Engineer: The target is a bacterial acyl carrier protein: MSQVNQRVRQLLSDVLGVPVEQIGEKATRDDFQNWDSAANVQLLMAIEGEFGVTLSVDDAADLLSVELIVAILTERGVS

The starting binder is an antibody Fv: VH: EVQLQQSGPELVKPGASVKISCKTSGYDFTSHDIYWVKQSLGKSLEWIGGNLIGIGMTTYKQFFKGKATLTVDKSSSTAYMELRSLTSEDSAVYYCARESSESSEVMDFWGQGTSVTVSS VL: DIVMTQSQKFMSTSVGDRVSVTCKSSQNIDNFLAWYQQKPGQSPKALIYSASTRFSGVPDHFTGSGSGTDFTLTISNVQSADLAEYFCQQYYSDPPTFGGGTKLEIK

Predicted starting complex, target first:
């Protein structure tokens, strides 16, 4: 699912204002100081818009790493 | 030195189960996913699924749901694949392989393979 | 699933030759393509990722090219150690899928 990973990293790049090249395929919130709760609200909206999905409250609480976000999207049928 | 050491060959009867181990060394086990690949005689490689170790999840190709069960033991840095209800179609060499540092779902280090032969 | 086709199942060559192994995907996969080498009796070895980028330690006489649906692995100045089966793999969408392989033999 590397194209989904790439698209998630691009969304995160846009939200955080960080070049996408600095966001690894397994990047976590701990890797970026500006990846806080406010950023996650923006990220949630960006993900829902990009992939045409609606994430649950539990899914939204799990926006903790690129890999986990991709796994959630996979469970929601994104390929 | 990165190494993936798989358990030895299996000769089994139809309907049996086997559990293949993949012991890793030379890197942080939780830093890389482990994928499983089937190679039947005279045929191509077929991706089975993956242990997404860092996030505690597994993923499967649809065909292998119900056939394969992927688990890990973090304390021993070992991944496992159990194959159940074996038939002659399951006879193959099975590989575990490590997710590359360069790209997810590309496999840089492979185990030596485990031959599974299902005979009546 | 994305079907990967390697239309040449066998290729014969001589040491010193240049050969091209082709791979075609059933849909656009951008550059999400890898090449593997499998020598007889051995497990696969990764050669190329992102269609054209060599893994560390892979000799520079292996060259990957292509994007979208048509991909090529070129082996220039073939050596006896290059006698193997070569597989392409897409990783654009799950599940990752492999081509049928191309066996390279010496005349």
């Amino acid at each position: 699912m590397s194209q989904v990973n790439q698209r998630v990293r691009q969304l995160l790049s846009d939200v955080l204002g960080v070049p996408v090249e600095q966001i690894g395929e397994k990047a976590t919130r701990d890797d970026f100081q500006n990846w806080d709760s406010a950023a996650n609200v923006q990220l949630l909206m960006a993900i829902e818009g990009e992939f045409g999905v609606t994430l649950s409250v539990d899914d939204a609480a799990d926006l903790l790493s690129v890999e986990l976000i991709v796994a959630i999207l996979t469970e929601r049928g994104v390929s | 030195e990165v190494q993936l050491q798989q358990s030895g060959p299996e000769l089994v009867k139809p309907g049996a189960s086997v559990k293949i181990s993949c012991k890793t060394s030379g890197y942080d086990f939780t830093s890389h996913d482990i994928y499983w690949v089937k190679q039947s005689l005279g045929k191509s490689l077929e991706w089975i699924g993956g242990n997404l170790i860092g996030i505690g999840m597994t993923t499967y190709k649809q065909f292998f749901k119900g056939k394969a069960t992927l688990t890990v033991d973090k304390s021993s840095s070992t991944a496992y694949m159990e194959l159940r209800s074996l038939t002659s179609e399951d006879s193959a060499v099975y590989y575990c392989a490590r997710e590359s540092s360069e790209s997810s779902e590309v496999m840089d280090f492979w185990g030596q393979g485990t031959s599974v032969t299902v005979s009546s | 699933d994305i079907v990967m086709t390697q239309s040449q199942k066998f290729m014969s060559t001589s040491v010193g030759d240049r050969v091209s192994v082709t791979c075609k995907s059933s849909q656009n996969i951008d550059n999400f393509l890898a090449w593997y080498q499998q020598k007889p009796g051995q497990s696969p070895k990764a050669l190329i990722y992102s269609a054209s980028t060599r893994f560390s330690g892979v000799p520079d006489h292996f060259t990957g090219s292509g994007s979208g649906t048509d991909f090529t692995l070129t082996i220039s100045n073939v050596q006896s150690a290059d006698l193997a089966e070569y597989f392409c793999q897409q990783y654009y969408s799950d599940p990752p899928t492999f081509g049928g392989g191309t066996k390279l033999e010496i005349k």

Where do they meet?

Analyst: Every structure and every verdict on binding here comes from computation, not experiment. Numbering runs sequentially along each chain, without an antibody scheme.

The light chain covers the target's N-terminus, with light-chain F32, Y91, Y92 and D94 gathered around target M1, S2, Q3 and Q6. On a target loop, K26 forms salt bridges with heavy-chain D33 and E99, and E25 hydrogen bonds to heavy-chain S104. Heavy-chain I55 and M57 lie against a helical stretch bearing target E67, L68, A71 and E75. Each mutant is compared with the reference, the best design so far, which begins as this Fv.

Engineer: What does heavy-chain S101E do in CDR-H3?

Analyst: Predicted affinity is essentially unchanged. Neither serine nor glutamate keeps a stable contact with the target, so the added charge apparently has nothing to act on. The reference keeps serine.

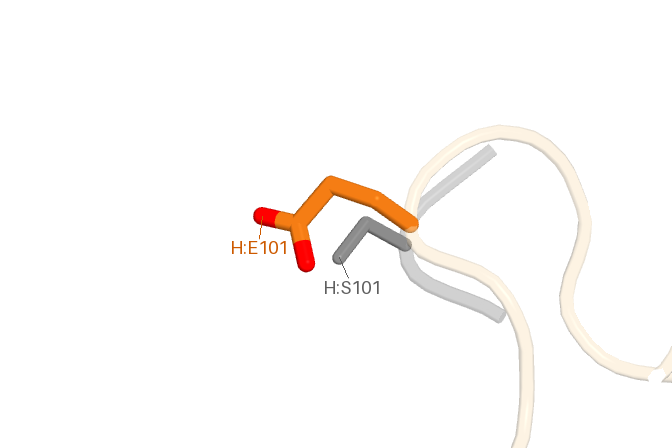
Heavy-chain S101E has no target residue near enough to draw; close-ups show the old side chain in gray, the new in orange and target residues in blue. Dashes in these pictures mark polar contacts in a single prediction; the text follows the consensus of the predictions, so the two can differ.

Engineer: And heavy-chain E105Y, in the same loop?

Analyst: It makes little difference to predicted binding. Glutamate hydrogen bonds to the backbone of target M1, whereas tyrosine rests against that residue. Heavy-chain M57 also loses touch with target E75, and light-chain D94 loses its bond to M1. The new packing may just offset these losses, and the edit is dropped.

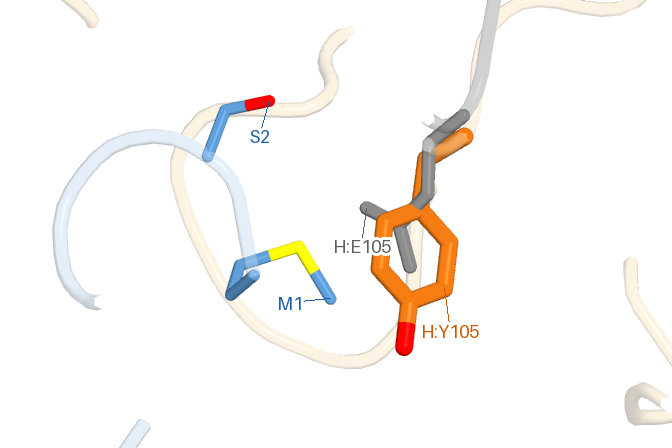
Heavy-chain E105Y with target M1 and S2.

Engineer: What about heavy-chain D33K in CDR-H1?

Analyst: That edit is predicted to impair binding. Aspartate pairs with target K26, though it also sits near the like charge of target E67. The lysine mutant cannot be placed with confidence, so its contacts are unknown. Repulsion from K26 is a plausible cause. Aspartate stays.

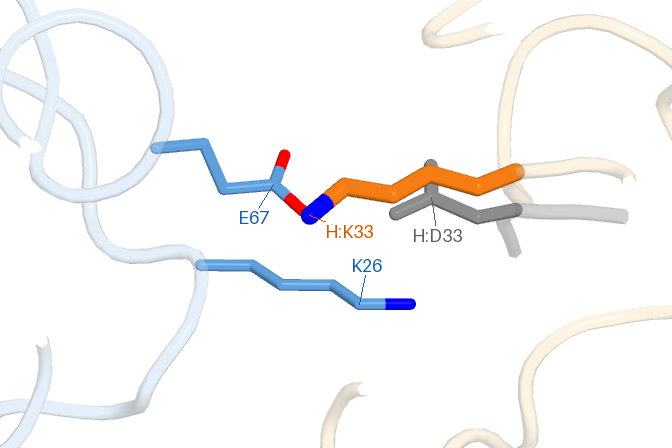
Heavy-chain D33K with target K26 and E67.

Engineer: How does heavy-chain M57R fare in CDR-H2?

Analyst: Predicted affinity rises. Methionine lies against target A71 and E75. Arginine forms salt bridges with target D62 and E75 while packing against L68 and E75. A long side chain with a positive tip seems well suited to a hydrophobic spot flanked by acids. Elsewhere, heavy-chain S31 gains a backbone hydrogen bond to target K26, and heavy-chain S104 loses one to target S2. This mutant becomes the reference.

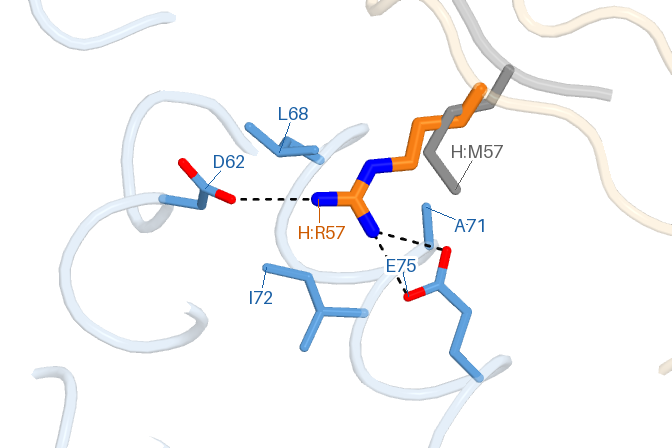
Heavy-chain M57R with target D62, L68, A71, I72 and E75.

Engineer: What happens with light-chain S93N in CDR-L3?

Analyst: Predicted binding holds about level. Serine only grazes target Q3 and S79, while asparagine hydrogen bonds to Q3 and packs against S79. Light-chain Y92 also gains a backbone bond with target S2. However, heavy-chain S31 loses its bond to target K26, and heavy-chain R57 stops packing against target E75. The gains and losses may cancel, and serine is retained.

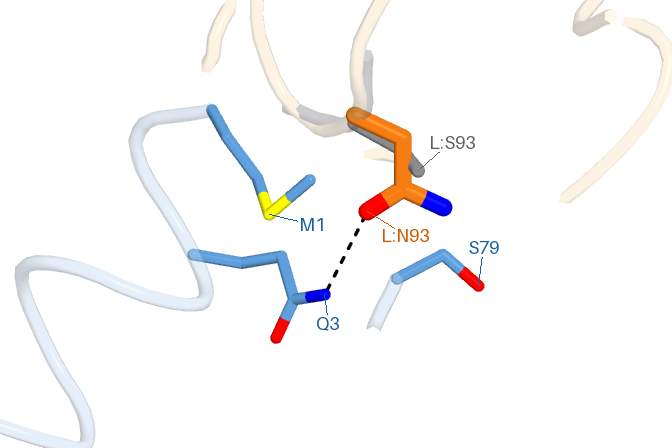
Light-chain S93N with target M1, Q3 and S79.

Engineer: And heavy-chain S104M in CDR-H3?

Analyst: It is predicted to improve binding. Serine makes both backbone and side-chain hydrogen bonds to target E25. Methionine keeps the backbone bond and spreads across target E25, K26 and E67. Those residues are charged, but their side chains have hydrocarbon stems, and covering them probably repays the lost bond. Although heavy-chain R57 gives up its packing against target E75, the edit joins M57R in the reference.

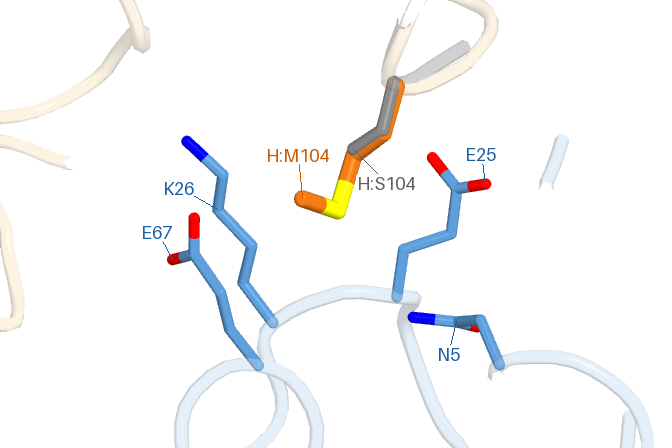
Heavy-chain S104M with target N5, E25, K26 and E67.

Engineer: What comes of heavy-chain I55F in CDR-H2?

Analyst: Predicted affinity falls sharply. Isoleucine nestles against target E67 and L68, whereas the phenylalanine mutant has no reliable modelled placement. Both side chains are hydrophobic, so shape may be the issue, with a rigid ring fitting poorly against the helix. The reference keeps isoleucine.

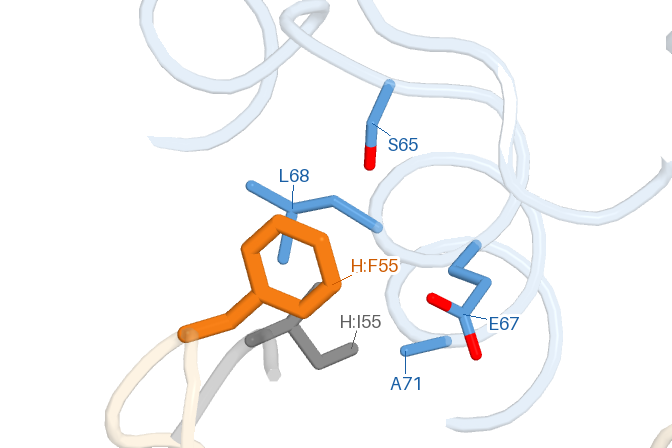
Heavy-chain I55F with target S65, E67, L68 and A71.

Engineer: What about heavy-chain R57F, nearby?

Analyst: This one is predicted to impair binding. Arginine's salt bridges to target D62 and E75 disappear, along with its contact with L68. Phenylalanine instead lies against target A71 and E75, much as the original methionine does. Both nonpolar residues trail arginine, which suggests that charge pairing matters here. Arginine stays.

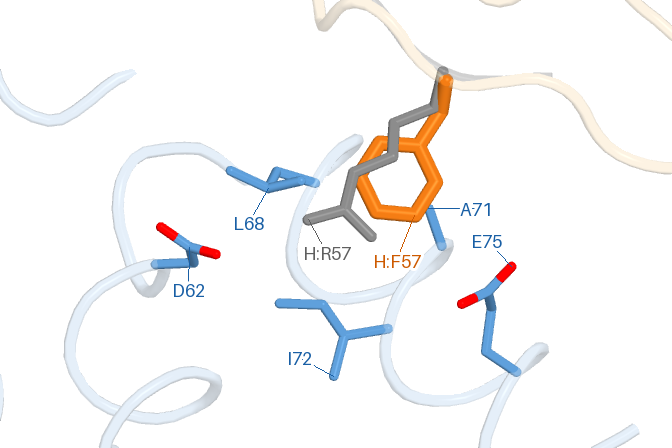
Heavy-chain R57F with target D62, L68, A71, I72 and E75.

Engineer: How does light-chain F32L do in CDR-L1?

Analyst: There is no appreciable shift in predicted affinity. Phenylalanine covers target S2 and Q3, and the smaller leucine reaches only S2. The ring's contact with Q3 therefore seems to add little. The edit is not carried forward.

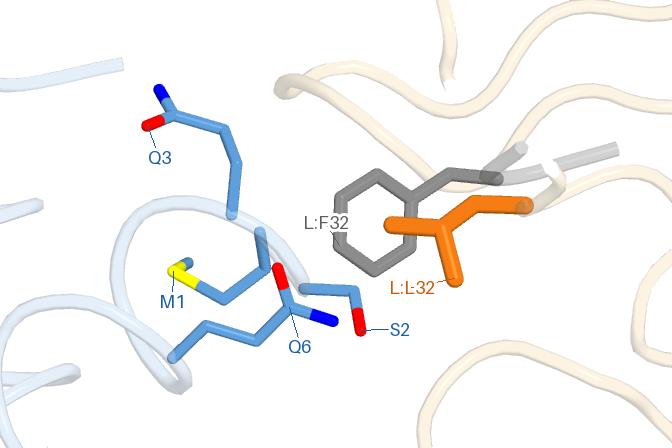
Light-chain F32L with target M1, S2, Q3 and Q6.

Engineer: And heavy-chain E105M in CDR-H3?

Analyst: Predicted binding stays much the same. In the current reference, glutamate merely brushes target S2, and methionine finds no lasting contact. Taken with the tyrosine mutant, this suggests a position largely indifferent to charge and shape. Glutamate remains.

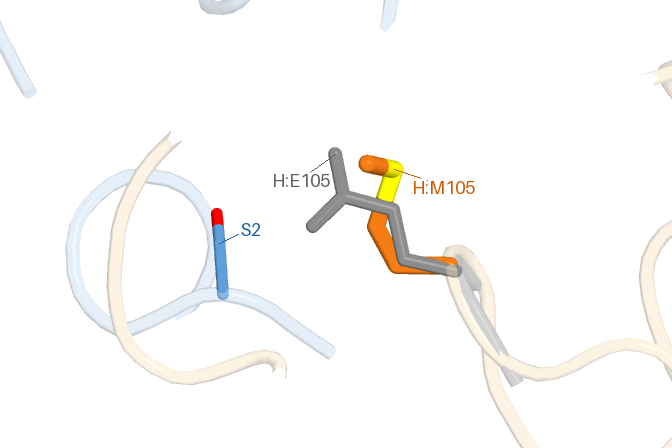
Heavy-chain E105M with target S2.

Engineer: What does heavy-chain I55T do in CDR-H2?

Analyst: It is predicted to impair binding severely. Threonine still touches target E67 and L68, as isoleucine does. However, heavy-chain D33 loses its salt bridge to target K26, and heavy-chain M104 comes away from target K26 and E67. Since both an aromatic ring and a small polar residue do badly, isoleucine's size and hydrophobicity may together keep this region seated. It stays in the reference.

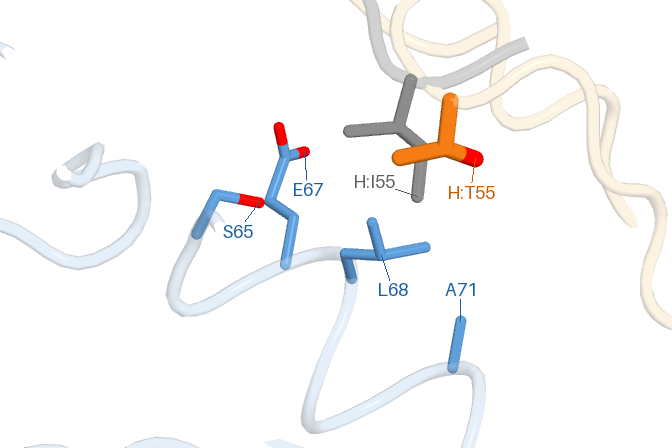
Heavy-chain I55T with target S65, E67, L68 and A71.

Engineer: What about heavy-chain E99Y in CDR-H3?

Analyst: Predicted affinity falls steeply. Glutamate forms a salt bridge with target K26. Tyrosine hydrogen bonds to that lysine and packs against it, but carries no charge, and the bridge from heavy-chain D33 goes too. K26 is left without either acidic partner, which probably costs more than the ring supplies. The edit is discarded.

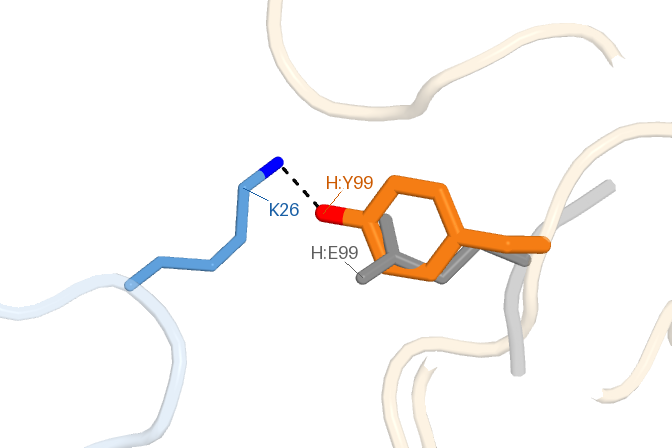
Heavy-chain E99Y with target K26.

Engineer: How does heavy-chain D33K fare on the present reference?

Analyst: Here it is predicted to impair binding greatly. Aspartate again bridges to target K26 near E67, and the lysine mutant again yields no trustworthy placement. A poor result in both backgrounds fits the idea that a long, positive side chain is unwelcome beside K26, even with an acid nearby. The reference is unchanged.

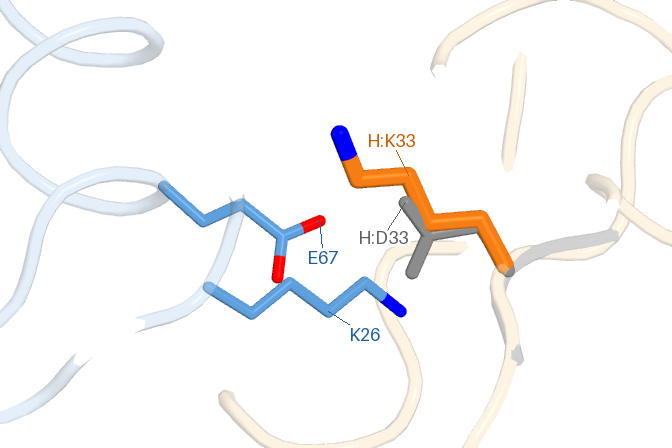
Heavy-chain D33K, laid onto the earlier design's pose, with target K26 and E67.

Engineer: And light-chain D94H in CDR-L3?

Analyst: Predicted affinity rises. Aspartate by now makes only glancing contact with target T74 and S79. Histidine packs against target M1 and T74, spanning the N-terminus and a helix. Its flat, mostly neutral ring likely suits these uncharged neighbours better than a short carboxylate does. The edit enters the reference alongside heavy-chain M57R and S104M.

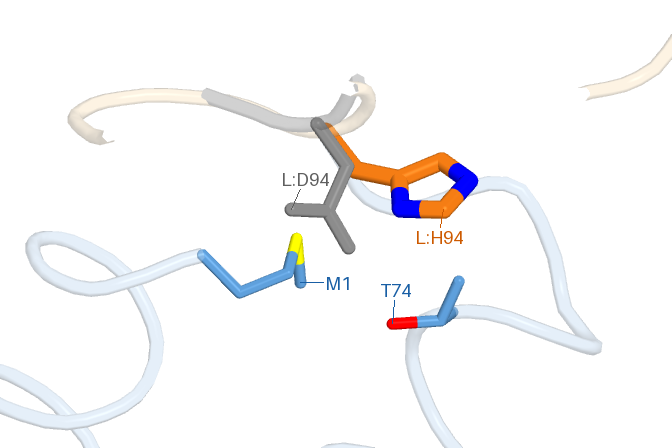
Light-chain D94H with target M1 and T74.

Engineer: What happens with light-chain Y91K, in the same loop?

Analyst: The mutant shows a large fall in predicted affinity. Tyrosine makes backbone-to-backbone hydrogen bonds with target M1 and S2 and packs against S2. Lysine keeps those bonds and adds more to S2, but loses the packing. Heavy-chain S31 loses its bond to target K26, and heavy-chain M104 loses both its bond to target E25 and its contact with E67. Heavy-chain E99 also ends up near the like charge of E67. The ring may help position the whole Fv, and it is kept.

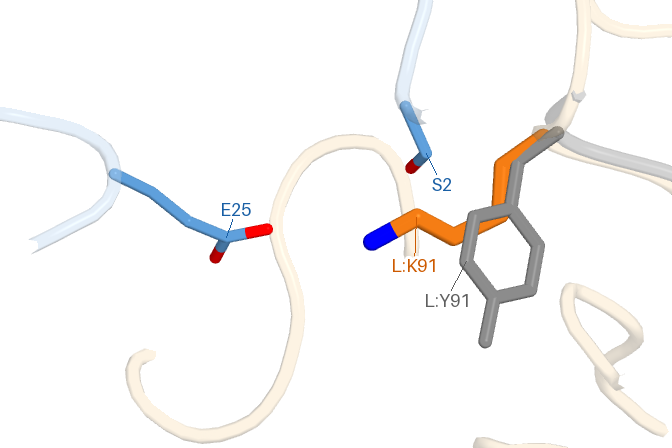
Light-chain Y91K with target S2 and E25.

Engineer: And light-chain Y91N?

Analyst: It is predicted to impair binding heavily. Asparagine adds hydrogen bonds to target S2 but loses tyrosine's packing there and the backbone bond with M1. Heavy-chain M104 gains contact with target M1 and N5, and light-chain Y92 bonds to S2. Meanwhile, heavy-chain S31 and D33 release target K26, and M104 loses its bond to target E25. Charged and neutral replacements both disturb the heavy chain's hold on that loop, pointing to the missing ring as the likely cause. Tyrosine stays.

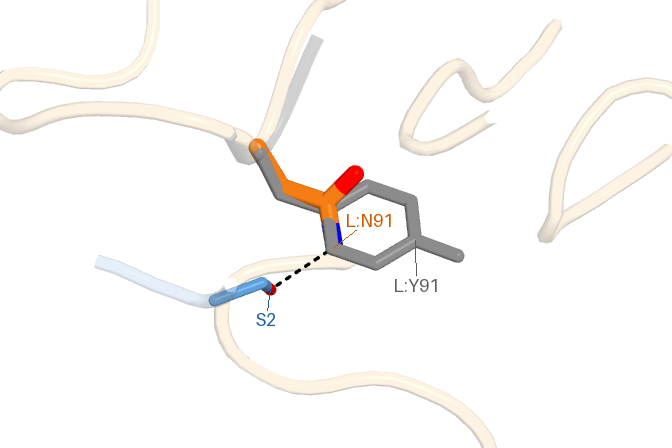
Light-chain Y91N with target S2.

Engineer: What does heavy-chain L52G do in CDR-H2?

Analyst: Predicted affinity falls a long way. Leucine only skims target E67 and A71, and glycine makes no persistent contact. Light-chain H94 loses target M1, heavy-chain E99 sits near target E67, and heavy-chain R57 regains its packing against target E75. These shifts do not readily explain so large a drop. Leucine may support the loop's shape, which a flexible glycine could loosen. The reference keeps leucine.

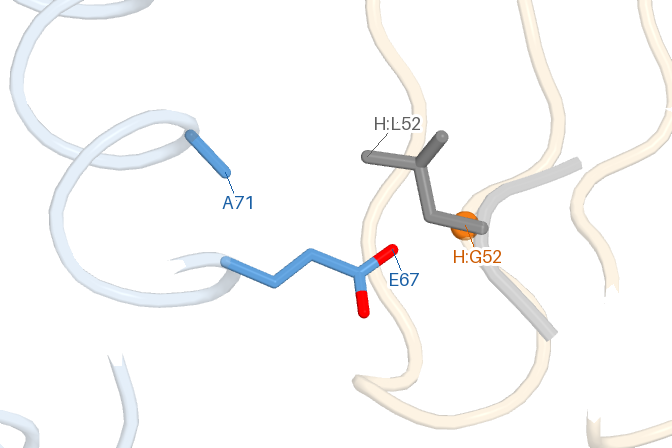
Heavy-chain L52G with target E67 and A71.

Engineer: What about heavy-chain D33S in CDR-H1?

Analyst: Predicted affinity is about the same. Serine makes only faint contact with target K26 and E67, giving up aspartate's salt bridge but also its like-charge encounter. Heavy-chain E99 now lies near E67. Aspartate's attraction and repulsion may roughly balance, so the trouble with lysine is probably its charge or length more than the missing bridge. The edit is not adopted.

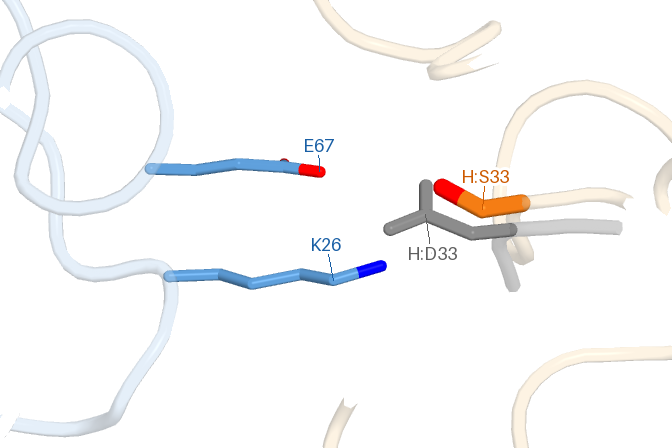
Heavy-chain D33S with target K26 and E67.

Engineer: Which design comes out best overall?

Analyst: The one carrying heavy-chain M57R and S104M with light-chain D94H. Its predicted binding is far better than that of the starting Fv, and its interface is modelled with confidence.

Its sequence is: VH: EVQLQQSGPELVKPGASVKISCKTSGYDFTSHDIYWVKQSLGKSLEWIGGNLIGIGRTTYKQFFKGKATLTVDKSSSTAYMELRSLTSEDSAVYYCARESSESMEVMDFWGQGTSVTVSS VL: DIVMTQSQKFMSTSVGDRVSVTCKSSQNIDNFLAWYQQKPGQSPKALIYSASTRFSGVPDHFTGSGSGTDFTLTISNVQSADLAEYFCQQYYSHPPTFGGGTKLEIK

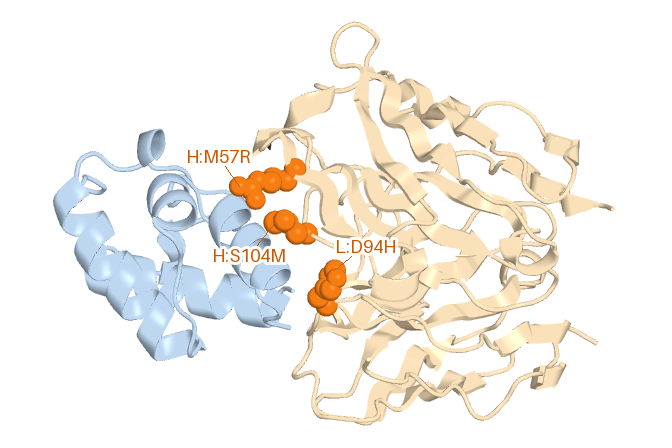
The final complex, with the target in pale blue, the binder in pale orange and side chains that differ from the start as orange spheres.

Engineer: So what does this target want from a binder?

Analyst: Along the target's helical stretch, the predictions favor arginine at heavy-chain 57 to pair with D62 and E75, and isoleucine at heavy-chain 55 against E67 and L68. They also favor keeping leucine at heavy-chain 52, despite its sparse contacts.

At the target's E25 and K26 loop, they favor an acid at heavy-chain 99 and methionine's flexible, nonpolar reach at heavy-chain 104. Heavy-chain 33 accepts aspartate or serine. At the target's N-terminus, they favor tyrosine at light-chain 91 against S2 and histidine at light-chain 94 against M1 and T74. The substitutions tried at heavy-chain 101 and 105 and light-chain 32 and 93 make little predicted difference.

The predictions argue against lysine at heavy-chain 33, a ring or a small polar residue at heavy-chain 55, glycine at heavy-chain 52, and uncharged replacements at heavy-chain 57 or 99. They also disfavor trading the light-chain Y91 ring for extra hydrogen bonds.